A leucine on a short strand, flanked by a histidine-bearing loop and an arginine, lay at the heart of the site on the target, an RNA-binding S4 domain-containing protein from Myxococcales. Beyond it stretched a run of prolines and a tail rich in arginine and lysine. All structures and binding effects here were computed, not measured, and may be mistaken.

Target sequence: MVAPGEKVRVDQWLTAARIFKSRTSAQEACERGHVLIEGQPVRSSRAVMVGDKIEALAPRGRTIVRVLELANKRASPALARTYYEDMSPPPPPKDPIVAARERGAGRPTKQDRRKIERFRGGF

Starting binder, a 65-residue minibinder: HKLNLSGLSEEEKEEVYYYYWLLYVEAYAGKGEKEFQKAVGELSPEEFRELLRYMDYFNAEAAQQ

The two are predicted to dock like this:
Amino acid sequence: MVAPGEKVRVDQWLTAARIFKSRTSAQEACERGHVLIEGQPVRSSRAVMVGDKIEALAPRGRTIVRVLELANKRASPALARTYYEDMSPPPPPKDPIVAARERGAGRPTKQDRRKIERFRGGF
Amino acid sequence: HKLNLSGLSEEEKEEVYYYYWLLYVEAYAGKGEKEFQKAVGELSPEEFRELLRYMDYFNAEAAQQ
């Protein structure tokens, strides 16, 4: 439980709500600008407020949540789900070949991967 | 291992982000999770936000089937 007036950092809250596996992983995501509050990247030290809309790519996919309750201790799965309203989009198709077929493209090719590697620069 | 997309046309960016979306789909199916996380981890904040927009577009397009 969070005391009245006590601030909860976003890295703490993300861990408490089980969005990330650890505070370290939440901090790393924030440092890279991969945690957004109301559409803007935030530092790991950002104080969370009830009503904040948080977006991330968490281990289980595209995650969009609205904060319902502040917490600074990692909760059980059932309790953690009460800390937020889950607004995440539906999961993607489980079969990439099915998804690619709907666009008329096949599975990613060596050429597609080479395009990404070429654009990474500095290797 | 940093990615730099600043010199790409919009069509080239779409191709790159489409590849990221395929990695995401495979990772969600339990295949290549580390590869996807590594690839995403190399994006700048601007590129990450751009990826999210493309992913939402690609997911919506796929769901229309």
């Amino acid at each position: 439980m969070v005391a009245p007036g006590e601030k909860v950092r976003v890295d703490q809250w993300l861990t408490a709500a089980r969005i990330f596996k650890s505070r370290t992983s939440a901090q790393e995501a924030c440092e890279r600008g991969h945690v957004l509050i109301e559409g803007q990247p935030v530092r790991s030290s950002r104080a969370v407020m009830v009503g904040d809309k948080i977006e991330a790519l968490a281990p289980r996919g595209r995650t969009i949540v609205r904060v319902l309750e502040l917490a600074n201790k990692r909760a059980s799965p059932a309790l953690a789900r009460t800390y937020y309203e889950d607004m995440s989009p539906p999961p993607p198709p489980k079969d990439p070949i099915v998804a690619a077929r709907e666009r008329g493209a096949g599975r990613p090719t060596k050429q597609d991967r080479r395009k990404i590697e070429r654009f990474r620069g500095g290797f | 291992h940093k990615l730099n997309l600043s010199g790409l046309s919009e069509e080239e960016k779409e191709e790159v982000y489409y590849y990221y979306w395929l990695l995401y789909v495979e990772a969600y199916a339990g295949k290549g999770e580390k590869e996807f996380q590594k690839a995403v981890g190399e994006l700048s904040p601007e590129e990450f936000r751009e990826l999210l927009r493309y992913m939402d577009y690609f997911n919506a397009e796929a769901a229309q089937q």

The binder had three helices. Helix 1 lay along the target's prolines and tail, while helices 2 and 3 covered the region around target H34, L57 and R62. Each step mutated the running best, initially this starting design.

Step 1 made F48Y, and the variant was predicted to be about as good a binder as the running best. In binder helix 3, F48 had packed against target H34 and L57. Tyrosine kept that packing and added hydrogen bonds to their backbones, while binder Y19 lost touch with target D112. Burying a hydroxyl costs it its water, which may have cancelled the gain. F48 stayed.

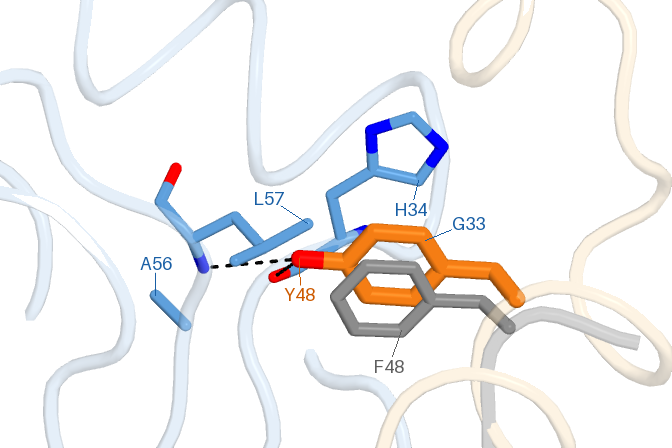
F48Y beside target G33, H34, A56 and L57, with the old side chain gray, the new one orange and target residues blue. Each close-up shows one of several predicted models, with close polar atoms joined by dashes; only those that persist from model to model count as bonds in the text.

Step 2 paired N4D with M55I, which together were likely beneficial for binding. Binder loop position 4 only grazed target F119 either way, and position 55 in helix 3 stayed against target L57. Elsewhere, binder Y28 gained packing on target R60 and binder E26 lost its salt bridge to target R107. A stiffer, branched side chain may have suited L57, but neither mutation was tested alone. Both were carried forward.

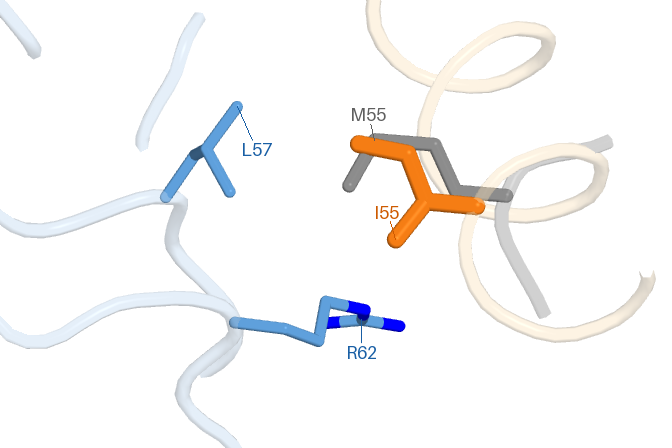
M55I beside target L57 and R62.

Step 3 made W21F, and the predicted consequence was preserved binding. The tryptophan in binder helix 1 had rested on target A99, whereas the smaller ring found no lasting partner. Binder N59 meanwhile gained a hydrogen bond to the backbone of target P90 and packed on P92, perhaps compensating. W21 was retained.

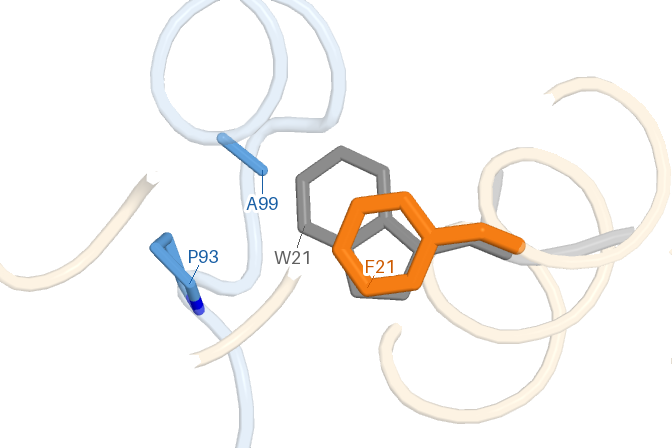
W21F near target P93 and A99.

Step 4 combined K2D and I55Y, and the model expected greatly diminished binding. Binder K2, in the opening loop, had only brushed target F119 and R120, while I55 had sat against target L57. The variant could not be placed reliably on the target. Crowding by the tyrosine was a plausible cause, although the charge reversal could not be excluded. Neither was kept.

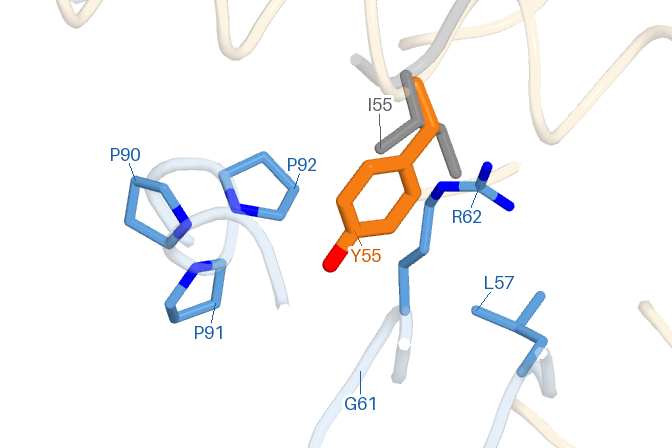
I55Y among target L57, G61, R62 and P90 to P92.

Step 5 made L52F, giving what was predicted to be a far worse binder than the running best. L52, in binder helix 3, had nestled against target L57 and R62. With phenylalanine no dependable binding arrangement emerged. Both side chains are hydrophobic, so the likely problem was shape, with a broad, rigid ring failing to fit where leucine had. L52 stayed.

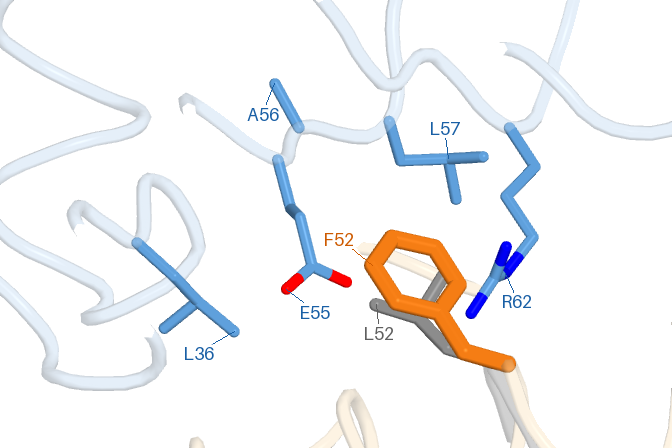
L52F with target L36, E55, A56, L57 and R62.

Step 6 introduced Y24N and E35W, a pair likely to be strongly detrimental to binding. Y24, in binder helix 1, had packed on target G61 and P92 and hydrogen-bonded to the backbone of target R62. Binder E35, in helix 2, had made no persistent contact. The variant's position on the target was left uncertain. Asparagine lacks tyrosine's reach and flat face, making it the likelier culprit, though the two effects were not separated. Both were dropped.

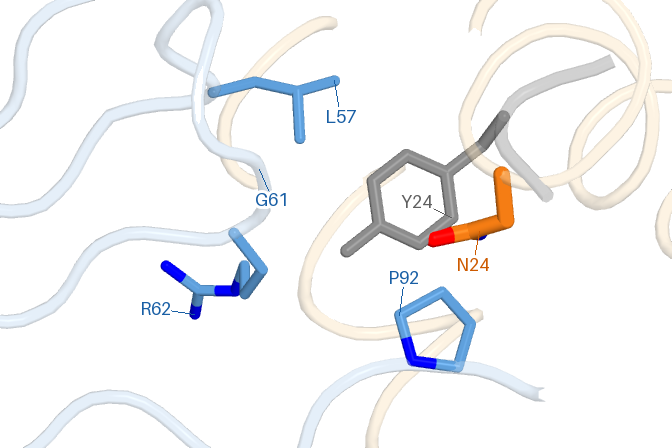
Y24N laid onto the earlier design's pose, with target L57, G61, R62 and P92.

Step 7 made Y24K alone, and the computed consequence was severely weakened binding. Again no trustworthy complex formed. Lysine is long, but it offers no ring to lay against target G61 and P92, and it brings positive charge to an already basic surface. Loss of the tyrosine, common to both variants at this position, was the simplest explanation. Y24 remained.

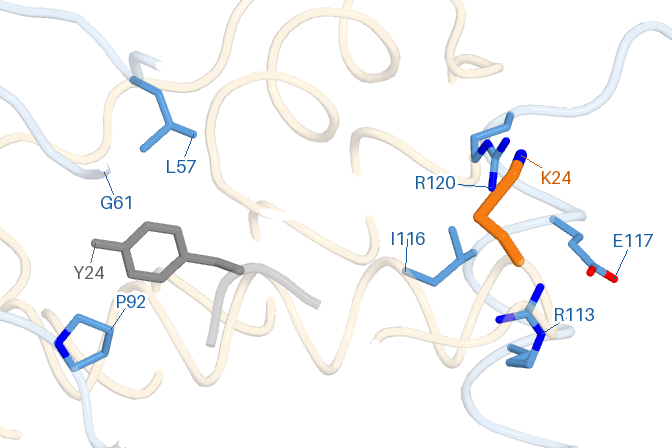
Y24K laid onto the earlier design's pose, with target L57, G61, P92, R113, I116 and R120.

Step 8 made G41D, for which the model expected improved binding. At the end of binder helix 2, glycine had reached target R32 through a backbone hydrogen bond. Aspartate instead packed against that arginine and formed a salt bridge with it. This charge pairing apparently outweighed the loss of another, between binder E14 and target R103. The variant became the running best.

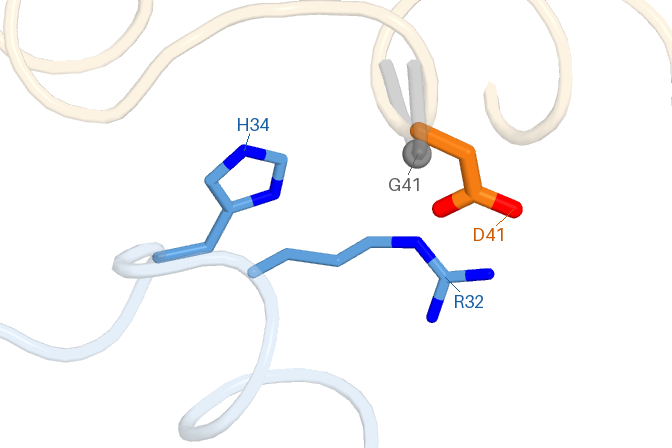
G41D beside target R32 and H34.

Step 9 made Y19E, and the variant was predicted to bind far worse than the running best. Y19, in binder helix 1, had packed on target D112 and I116, and glutamate kept only I116. Distant contacts also vanished: binder V40 with target L57, binder L43 with target H34, and binder P45 with target G33. Replacing a broad ring with an acid near D112 may have shifted the whole binder. Y19 was kept.

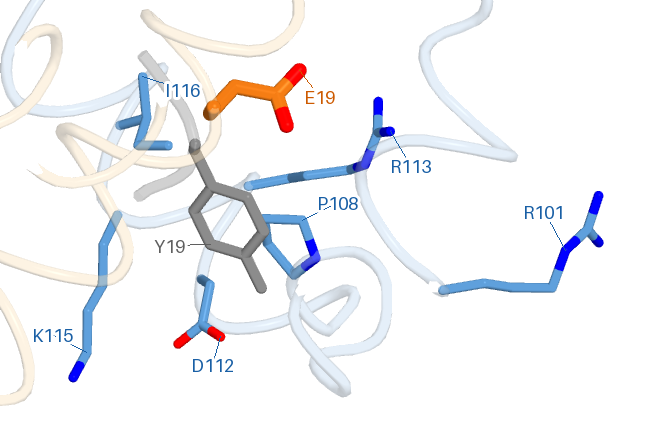
Y19E with target P108, D112, R113, K115 and I116.

Step 10 made L22M, which was likely neutral for binding. In the running best, this leucine in binder helix 1 had no consistent target contact, and methionine merely skimmed target P96. Binder Y19 gained packing on target R113. Exchanging similar hydrophobic side chains at a loosely engaged position seemed to matter little, and L22 stayed.

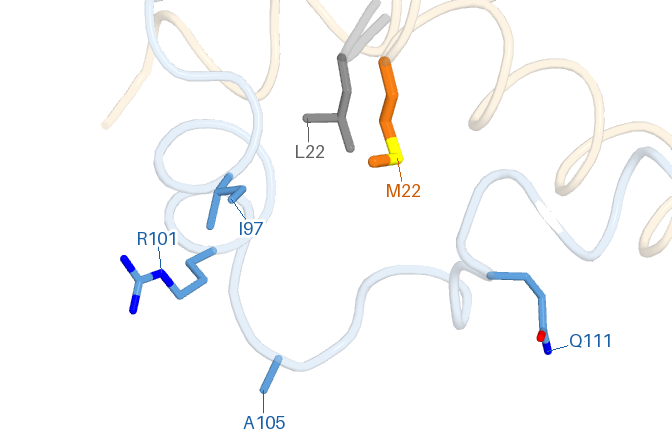
L22M near target I97, R101, A105 and Q111.

Step 11 made N59T, with strengthened binding as the predicted consequence. The asparagine in binder helix 3 had only lightly touched target P90 and P92, whereas threonine packed on P90. Its methyl group probably suited the nonpolar proline ring better than an amide did. Along the same helix, I55 gained contact with target R62 and F58 with target R103. The mutation was carried forward.

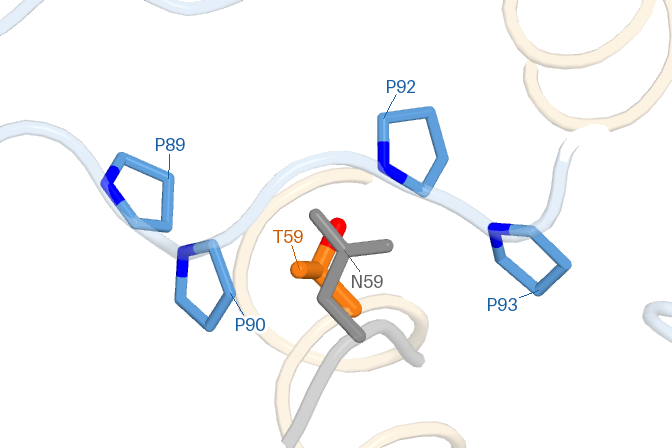
N59T beside target P89, P90, P92 and P93.

Step 12 combined V16F and A62R, and the model expected sharply diminished binding. Binder V16, in helix 1, had packed on target I116, and binder A62, in helix 3, on target P93. No convincing complex was found for the variant. Both mutations put bulk where a small side chain had met the target, and the arginine added positive charge, so either could have been responsible. Neither was adopted.

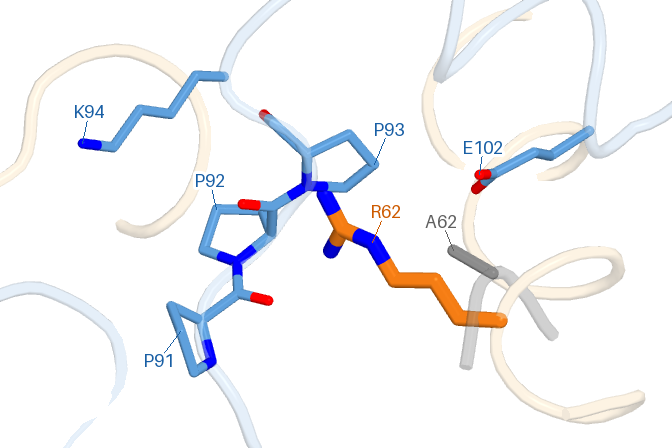
A62R laid onto the earlier design's pose, with target P91 to P93, K94 and E102.

Step 13 made Y18F with Y19E, both in binder helix 1, yielding a predicted worse binder than the running best. Phenylalanine kept Y18's packing on target R103 and added A100. Glutamate, however, held neither of Y19's contacts with target R113 and I116. Given step 9, Y19E was the probable cause. The drop was milder here, but the running best had changed too, so Y18F could not be credited. Both tyrosines stayed.

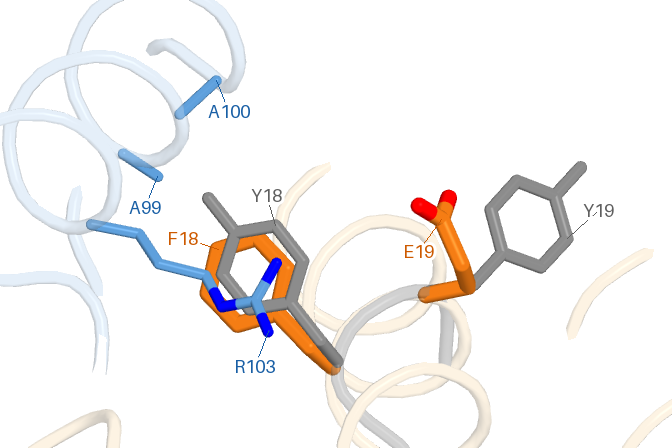
Y18F and Y19E, with the old binder laid onto the new pose and target A99, A100 and R103 drawn.

Step 14 made H1Q, likely neutral for binding relative to the running best. The binder's first residue had packed on target F123, while glutamine just grazed target R120 and G121. A contact between two chain ends, both probably mobile, seemed to be worth little. H1 was retained.

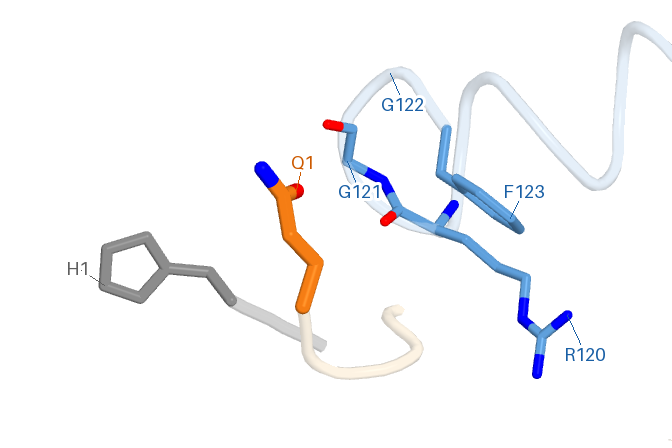
H1Q near target R120, G121, G122 and F123.

Step 15 made F48Y on the newer running best, and the predicted consequence was preserved binding. Tyrosine again packed on target H34 and L57 and hydrogen-bonded to their backbones, but lacked phenylalanine's contact with target A56. Binder E61 came close to the like-charged target E102, and binder Q65 lost its packing there. As in step 1, the added hydrogen bonds brought no net gain, and F48 stayed.

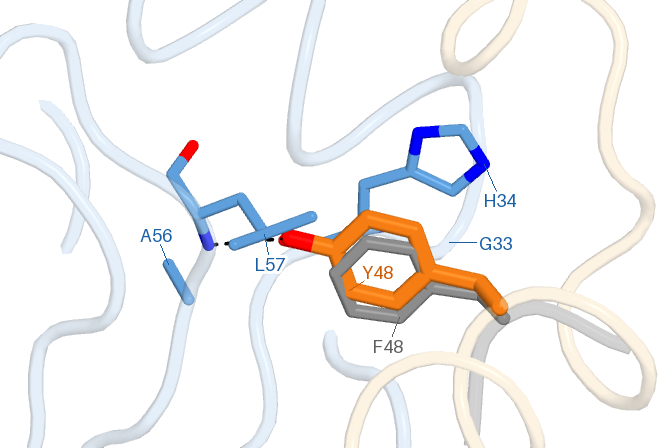
F48Y in the newer design, beside target G33, H34, A56 and L57.

Step 16 paired L43N with L52D, and the model expected much diminished binding. Binder L43, in the loop before helix 3, had made a backbone hydrogen bond to target H34, and binder L52 had packed on target L57 and R62. The variant had no reliable placement. Aspartate might have paired with R62, but it removed hydrophobic cover from L57, and L43N may also have unsettled the loop. Both were discarded.

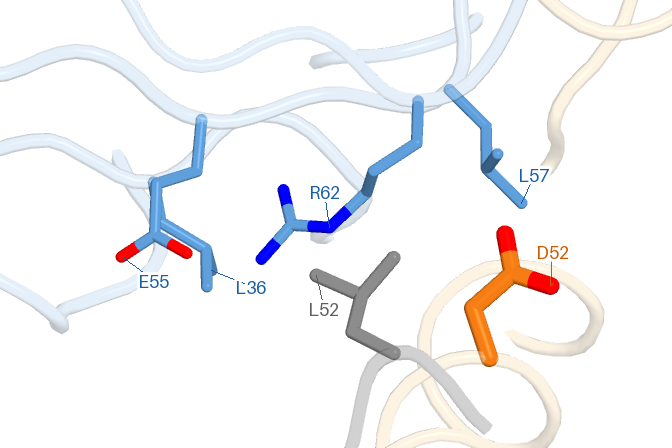
L52D laid onto the earlier design's pose, with target L36, E55, L57 and R62.

The best design overall came from step 11 and carried N4D, G41D, M55I and N59T. It was predicted to bind far better than the start, with a confidently modelled interface.

Final binder: HKLDLSGLSEEEKEEVYYYYWLLYVEAYAGKGEKEFQKAVDELSPEEFRELLRYIDYFTAEAAQQ

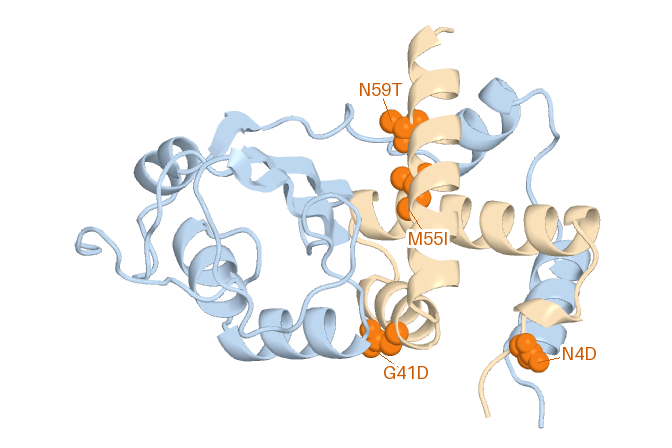
The whole final complex, with the target pale blue, the binder pale orange and side chains that differ from the start as orange spheres.

The predictions favored a close-fitting hydrophobic cover for target L57, supplied by binder F36, V40, F48, L52 and I55. Position 48 accepted phenylalanine or tyrosine, but 52 did best as leucine. On helix 1, they favored tyrosine at 24, against target G61 and P92, and at 19, against target R113 and I116. They also favored an aspartate at binder 41 for target R32 and a threonine at binder 59 for target P90. Salt bridges from binder E15 to target K115 and binder D56 to target R62 were present but untested, and positions 1, 21 and 22 tolerated the substitutions tried.

The changes to avoid, by these predictions, were a ring at binder 52, lysine at 24 and glutamate at 19. Bulk at 16, 55 or 62, asparagine at 24 and aspartate at 52 were also suspect, though seen only in paired mutations. Basic as the target was, added acid helped most clearly where it met an arginine without displacing a packed hydrophobic side chain.